A binder for this site on the DUF427 domain-containing protein faces a mixed chemical problem. Nonpolar side chains lie beside acidic and basic loop residues and exposed backbone groups, and covering the nonpolar surface risks stripping water from its polar neighbours.

Target sequence: MIKVMFNNTLIAETNNCIAVEGNYYFPLEDVMIKYLGKSDYHTVCPWKGDGSYYNLKAEGKVVENAAWYYPEPKEEAKKIKNYIAFDKKVFNISEE

Starting minibinder, 64 residues: SINKAVADTYQDAMDVVIERLIALIDLGDPRDAAEEQAFKAILRALREERDIHRERWEREEAAQ

In the starting complex, helix 1 of the binder lay across target Leu28, Ile33 and Tyr54 and reached Lys81 and Asn82. Helix 2 faced target Ile33 and the loop bearing Glu29 and Asp30. All structures here were predicted, and every statement about binding was computed from their interfaces rather than measured.

## Mutant 1: R47Y

When R47Y was made, the binder was predicted to bind the target far worse. Binder Arg47, on helix 2, had formed a salt bridge with target Glu29 and a hydrogen bond to target Tyr83. The mutant could not be placed reliably, so its contacts were unknown, but losing a positive charge beside the acidic loop was a plausible cause. Arg47 was kept.

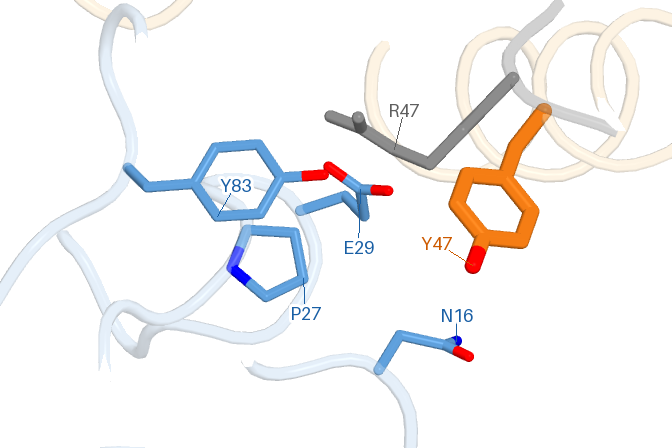
R47Y, with the old side chain in gray, the new one in orange, and target Asn16, Pro27, Glu29 and Tyr83 in blue. Throughout, dashed lines are the polar contacts of just the one model drawn; only those that persist from model to model count as bonds in the text.

## Mutant 2: R44P

In the calculations, R44P appeared to compromise binding. Binder Arg44, on helix 2, had rested against target Glu29, hydrogen-bonded to its backbone and paired with target Asp30. Proline made no lasting contact and, having no amide hydrogen, may also have disturbed the helix. The starting design was retained.

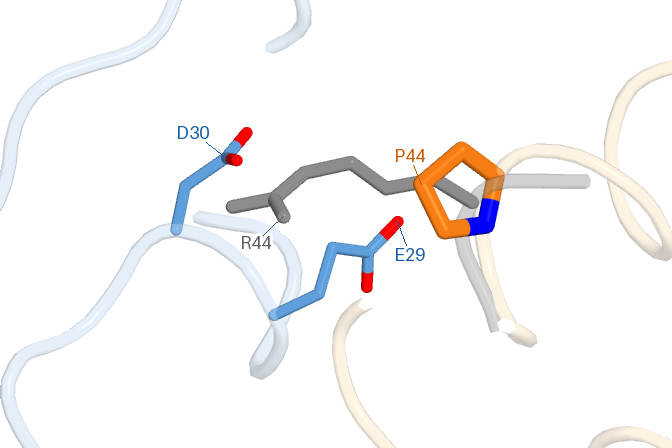
R44P beside target Glu29 and Asp30.

## Mutant 3: K40M

According to the model, K40M probably enhanced recognition of the target. Binder Lys40, on helix 2, had lain against target Glu29 and hydrogen-bonded to the backbone of Val31. Methionine exchanged that bond for contact with target Leu28. Elsewhere, binder Leu21 reached target Ile33 and binder Arg31 bonded to the backbone of target Ile33 and Leu36, while binder Arg47 lost its bond to target Tyr83. The added contacts may have outweighed the losses, and this became the best design so far.

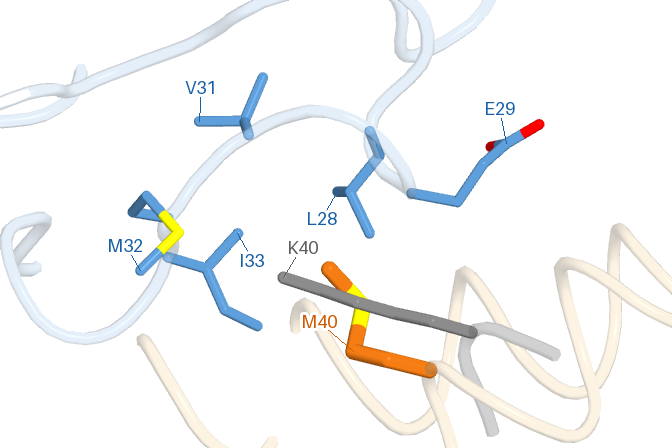
K40M with target Leu28, Glu29, Val31, Met32 and Ile33.

## Mutant 4: E36F

The sequence containing E36F was predicted to bind much more loosely. At this helix 2 position, phenylalanine touched target Ile33 as glutamate had. However, binder Leu21 parted from Ile33, and binder Ile25 from target Leu36 and Gly37. The ring may have crowded helix 1 away from the nonpolar patch, and it was not kept.

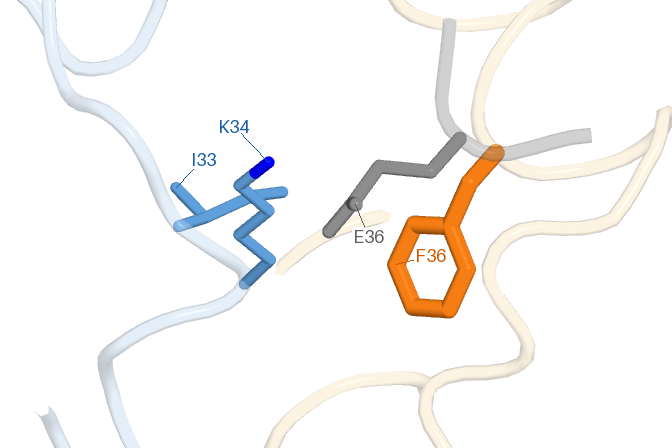
E36F near target Ile33 and Lys34.

## Mutant 5: M40L

The M40L change greatly hurt predicted binding. Binder Met40 had lain against target Leu28 and Glu29, whereas the leucine mutant gave no dependable binding geometry. Both residues are nonpolar, so shape was the likelier problem: branched leucine may not fit where a slender, flexible chain does. Met40 stayed.

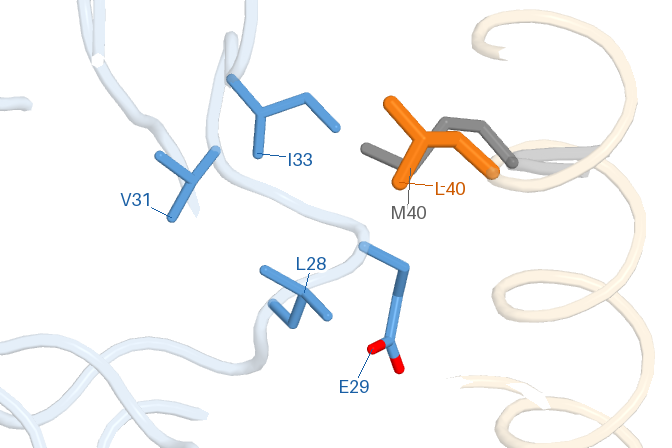
M40L with target Leu28, Glu29, Val31 and Ile33.

## Mutant 6: D29E

The D29E mutant was expected to bind about as tightly as the best design so far. Binder Asp29, in the loop between the helices, had only grazed target Lys57, and glutamate grazed target Lys34 as well. A longer side chain of the same charge apparently mattered little at the rim. The mutation was not carried forward.

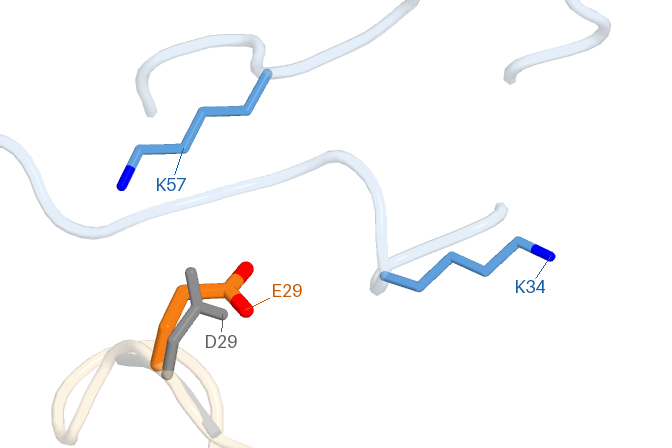
Binder mutation D29E near target Lys34 and Lys57.

## Mutant 7: R31D

With R31D in place, the binder was predicted to bind about equally well. Binder Arg31, also in the loop, had hydrogen-bonded to the backbone of target Ile33 and Leu36, while aspartate found no stable partner. Binder Leu21 left target Ile33, and binder Ile18 replaced Met40 against target Leu28. The arginine's bonds may have been worth little because water can serve exposed backbone equally well. Arg31 was retained.

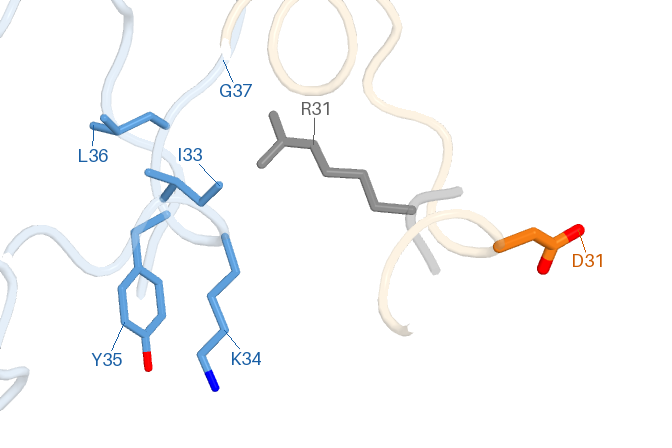
R31D alongside the target segment from Ile33 to Gly37.

## Mutant 8: R44D

In the calculations, R44D appeared to compromise binding severely. Aspartate kept neither the packing nor the backbone hydrogen bond that binder Arg44 had made with target Glu29. Binder Ile25 and Met40 also lost target Leu36 and Leu28, respectively, although binder Glu36 gained a bond to the backbone of target Lys34. Repulsion from target Glu29 and Asp30 was a likely cause, and the mutant was set aside.

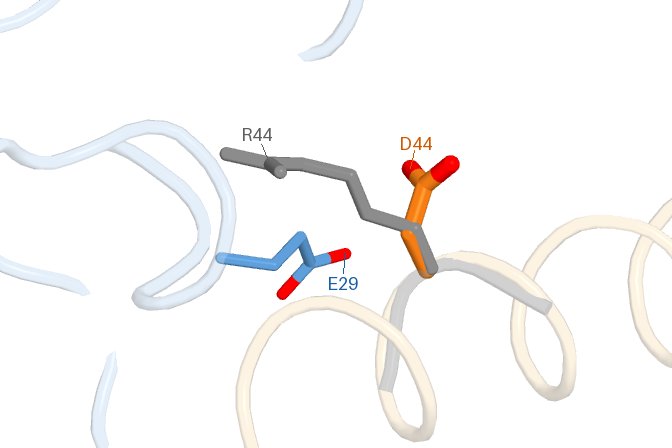
R44D beside target Glu29.

## Mutant 9: L21Y

According to the model, L21Y probably impaired recognition. Binder Leu21, on helix 1, had spanned target Leu28 and Ile33, but tyrosine touched only Ile33. Binder Ile25 and Arg31 lost target Leu36, binder Ile18 replaced Met40 on target Leu28, and binder Glu19 gained a salt bridge to target Lys81. This reshuffling suggested that the ring fitted leucine's space poorly. Leu21 was kept.

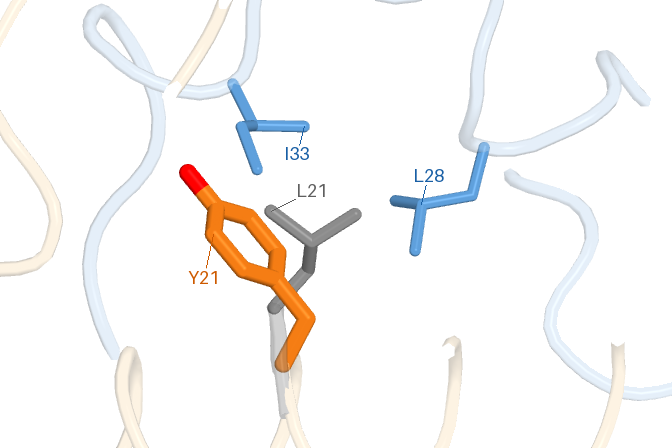
L21Y with target Leu28 and Ile33.

## Mutant 10: R44I

The sequence containing R44I bound with roughly unchanged tightness in the prediction. Isoleucine merely brushed target Glu29, without the arginine's backbone hydrogen bond, and binder Met40 lost target Leu28. Arginine was thus dispensable in this background, suggesting that proline and aspartate had brought penalties of their own. With no gain from the mutation, Arg44 remained.

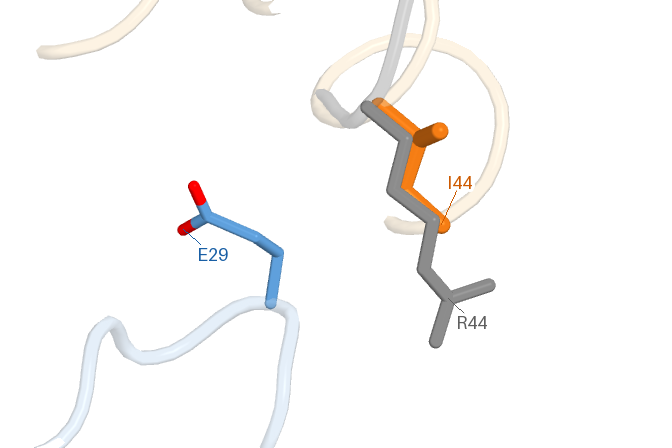
R44I next to target Glu29.

## Mutant 11: I25D

The I25D change sharply reduced computed binding. Binder Ile25, on helix 1, had nestled against target Ile33, Leu36, Gly37 and Tyr54, and aspartate held none of them. Binder Arg31 lost its backbone bonds and binder Met40 left target Leu28. New polar links, from the backbone of binder Ile22 to target Lys38 and from binder Asp26 to target Lys57, did not compensate. A carboxylate was probably too costly to bury on this largely nonpolar surface, and Ile25 stayed.

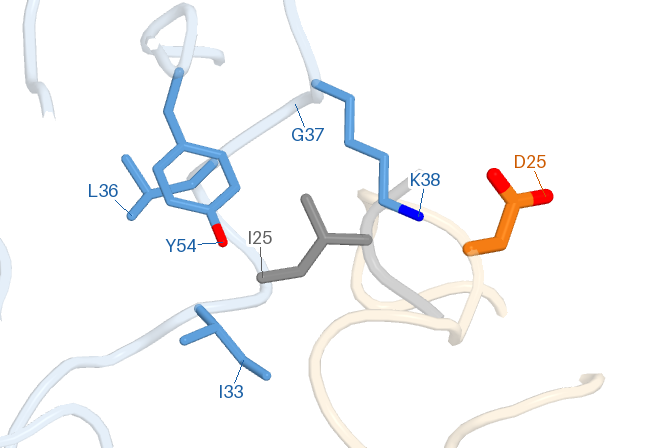
I25D with target Ile33, Leu36, Gly37, Lys38 and Tyr54.

## Mutant 12: I18Y, I25Y and R44H

The mutant combining I18Y, I25Y and R44H was expected to bind more weakly than the best design so far. On helix 1, binder Ile18 had touched target Asn82, whereas Tyr18 met target Leu28 and hydrogen-bonded to Glu29. Binder Tyr25 bonded to the backbone of target Ile33 and Lys34 but kept only Ile33 among its packing partners. Binder His44 stayed against target Glu29, trading the backbone bond for one to Asp30. Lost packing may have outweighed the new hydrogen bonds, but the mutations could not be judged separately. None was kept.

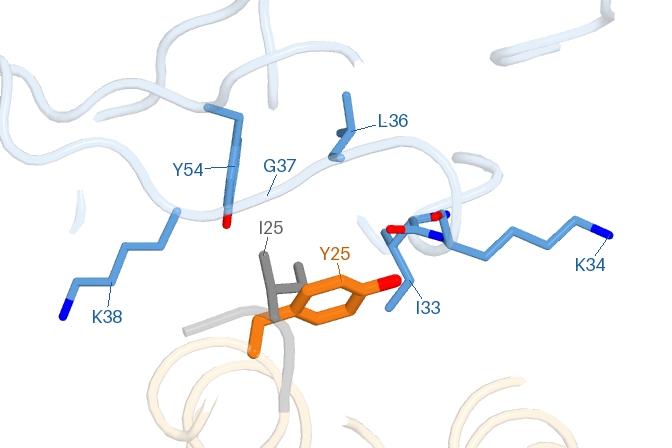
I25Y of the triple mutant, with target Ile33, Lys34, Leu36, Gly37, Lys38 and Tyr54.

## Mutant 13: D32Y

When D32Y was made, the binder was predicted to bind better. Neither residue at this loop position touched the target consistently. Elsewhere, binder Asp26 gained a hydrogen bond to target Tyr54, binder Ile25 exchanged target Leu36 and Gly37 for Leu28, and binder Arg31 lost its bond to target Ile33. The contacts did not clearly explain the gain, though an altered loop conformation was possible. D32Y joined K40M in the best design so far.

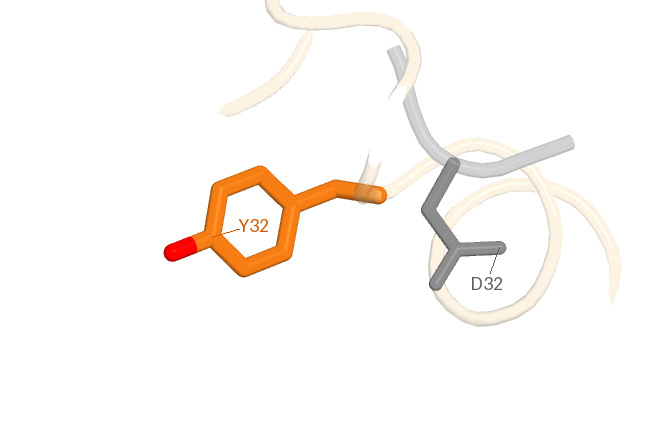
D32Y, with no target residue near enough to be drawn.

## Mutant 14: L21A

In the calculations, L21A appeared to weaken binding greatly. Alanine lost the leucine's contacts with target Leu28 and Ile33, and the binder shifted. Binder Ile18 and Met40 took over from Ile22 and Ile25 against target Leu28, and Ile22 also left target Asn82. A methyl group probably left a gap that the movement could not fill. The mutation was dropped.

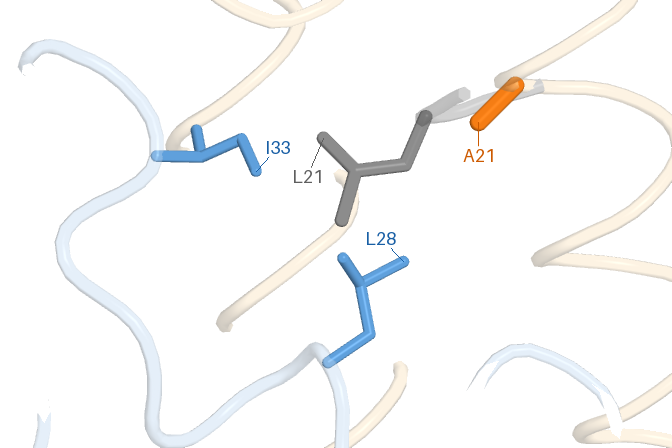
L21A beside target Leu28 and Ile33.

## Mutant 15: M40F

According to the model, M40F probably impaired recognition by a wide margin. Binder Met40 by now touched target Glu29 and Ile33, and phenylalanine added Leu28. Yet binder Leu21 and Glu36 lost target Ile33, and binder Ile22 lost target Leu28. As at position 36, the ring seemed to make its contacts at its neighbours' expense. It was not adopted.

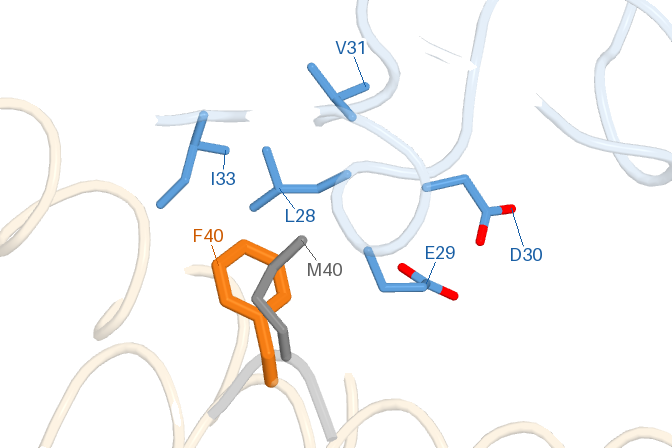
M40F with target Leu28, Glu29, Asp30, Val31 and Ile33.

## Mutant 16: M14S

The sequence containing M14S was modelled as binding far more loosely. Binder Met14, on helix 1, had only skimmed target Glu29, and serine made no persistent contact. That difference alone hardly explained the result. However, binder Leu21 lost target Ile33, and binder Ile22 and Ile25 lost target Leu28, so methionine may have helped to hold the helices in position. Met14 was kept.

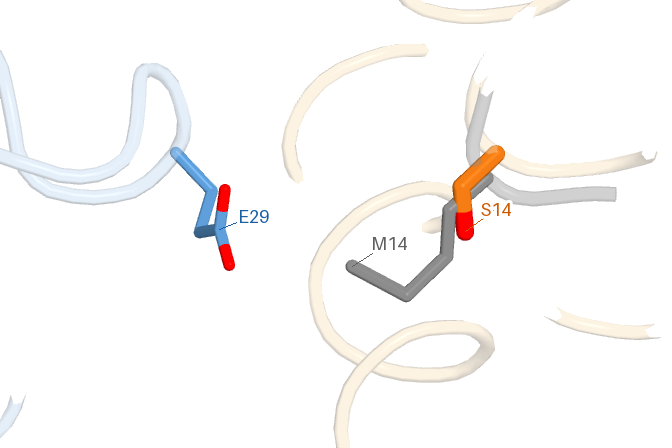
M14S near target Glu29.

## Mutant 17: I18S, E36Q and M40K

Together, the I18S, E36Q and M40K changes helped predicted binding. Binder Ser18 hydrogen-bonded to target Asn82, which isoleucine had simply lain against, and binder Gln36 preserved the contact with target Ile33. The restored binder Lys40 touched target Glu29 and Ile33, as methionine had, and again bonded to the backbone of Val31. Binder Arg44 regained its salt bridge to target Asp30 and binder Asp15 settled against target Lys81, while binder Ile25 left target Leu28. Better polar matching was a plausible reason, though no single mutation could be credited. All three were carried forward.

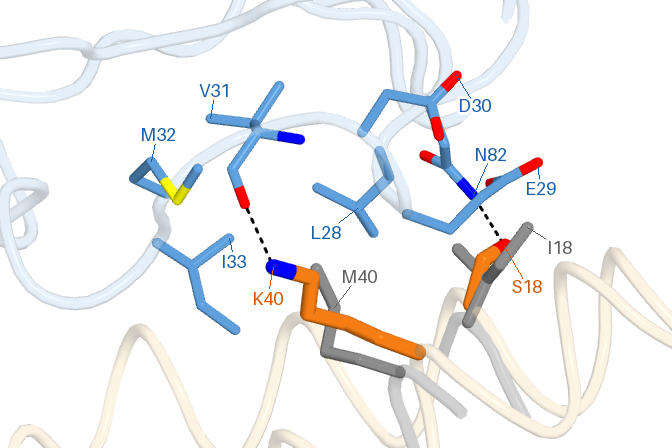
M40K and I18S with the target segment from Leu28 to Ile33 and target Asn82.

## Mutant 18: I25Y

The I25Y mutant was expected to bind much more weakly than the best design so far. Binder Ile25 had contacted target Ile33 and Tyr54, but tyrosine kept only Ile33. Binder Gln36 and Lys40 came away from target Ile33, and binder Ser18 lost its bond to target Asn82. Tested alone, the ring appeared too bulky for this position, and Ile25 was retained.

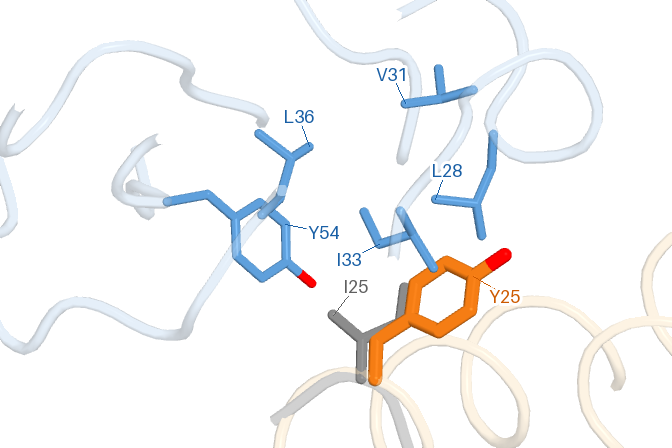
I25Y with target Leu28, Val31, Ile33, Leu36 and Tyr54.

## Mutant 19: L21H

With L21H in place, the binder was predicted to bind worse. Histidine still touched target Leu28 and Ile33, but binder Ser18 lost its hydrogen bond to target Asn82, and binder Lys40 lost target Val31 and Ile33. A flat, polar ring probably suited the aliphatic surface less well than leucine, which was kept.

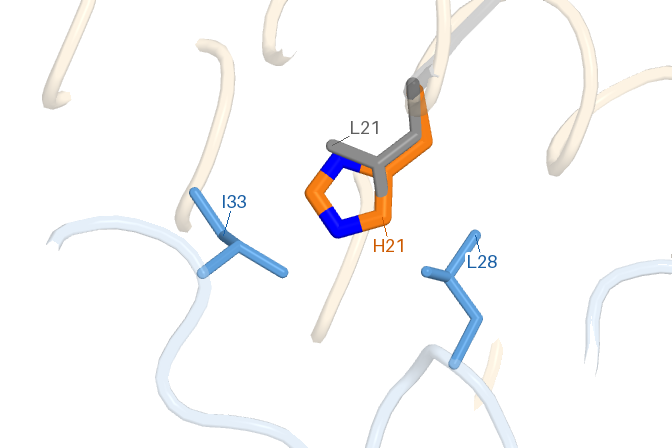
L21H next to target Leu28 and Ile33.

## The resulting design

The best design overall was mutant 17: SINKAVADTYQDAMDVVSERLIALIDLGDPRYAAEQQAFKAILRALREERDIHRERWEREEAAQ

It differed from the start by I18S, D32Y and E36Q, position 40 having returned to lysine. Its interface was modelled with confidence, and it was predicted to bind far better than the starting design.

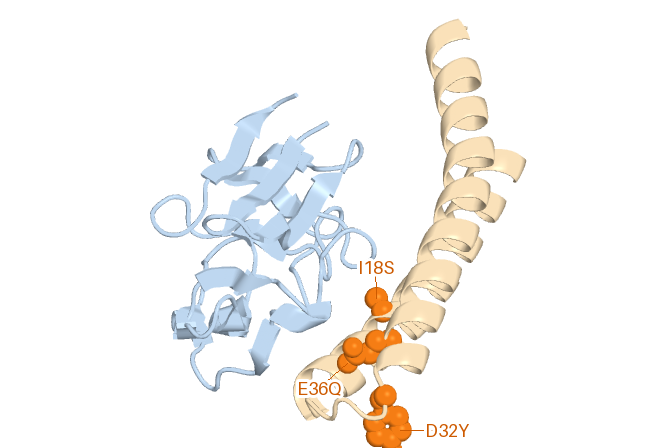
The final complex, with the target in pale blue, the binder in pale orange and the side chains that differ from the start as orange spheres.

The predictions favored medium-sized aliphatic side chains at the centre of the interface. Binder Leu21, Ile22 and Ile25 together covered target Leu28, Ile33, Tyr54 and Tyr69, and every replacement tried at 21 or 25 fared worse. Around them, binder Ser18 and Asp26 hydrogen-bonded to target Asn82 and Tyr54, respectively, and binder Gln36 lay against target Ile33, although Ser18 and Gln36 were tested only in combination.

Toward the target's acidic loop, the predictions favored long, flexible and mostly basic side chains. Binder Arg47 paired with target Glu29 and Asp30, position 44 accepted arginine or isoleucine, and position 40 suited unbranched lysine or methionine. Binder Met14 and Tyr32 were also favored despite having little or no direct contact, whereas the changes at binder loop positions 29 and 31 made little difference.

The binder substitutions that the predictions disfavored were aspartate at 25 or 44, proline at 44, leucine at 40, small residues at 14 or 21, and the aromatic rings tried at 21, 25, 36, 40 and 47.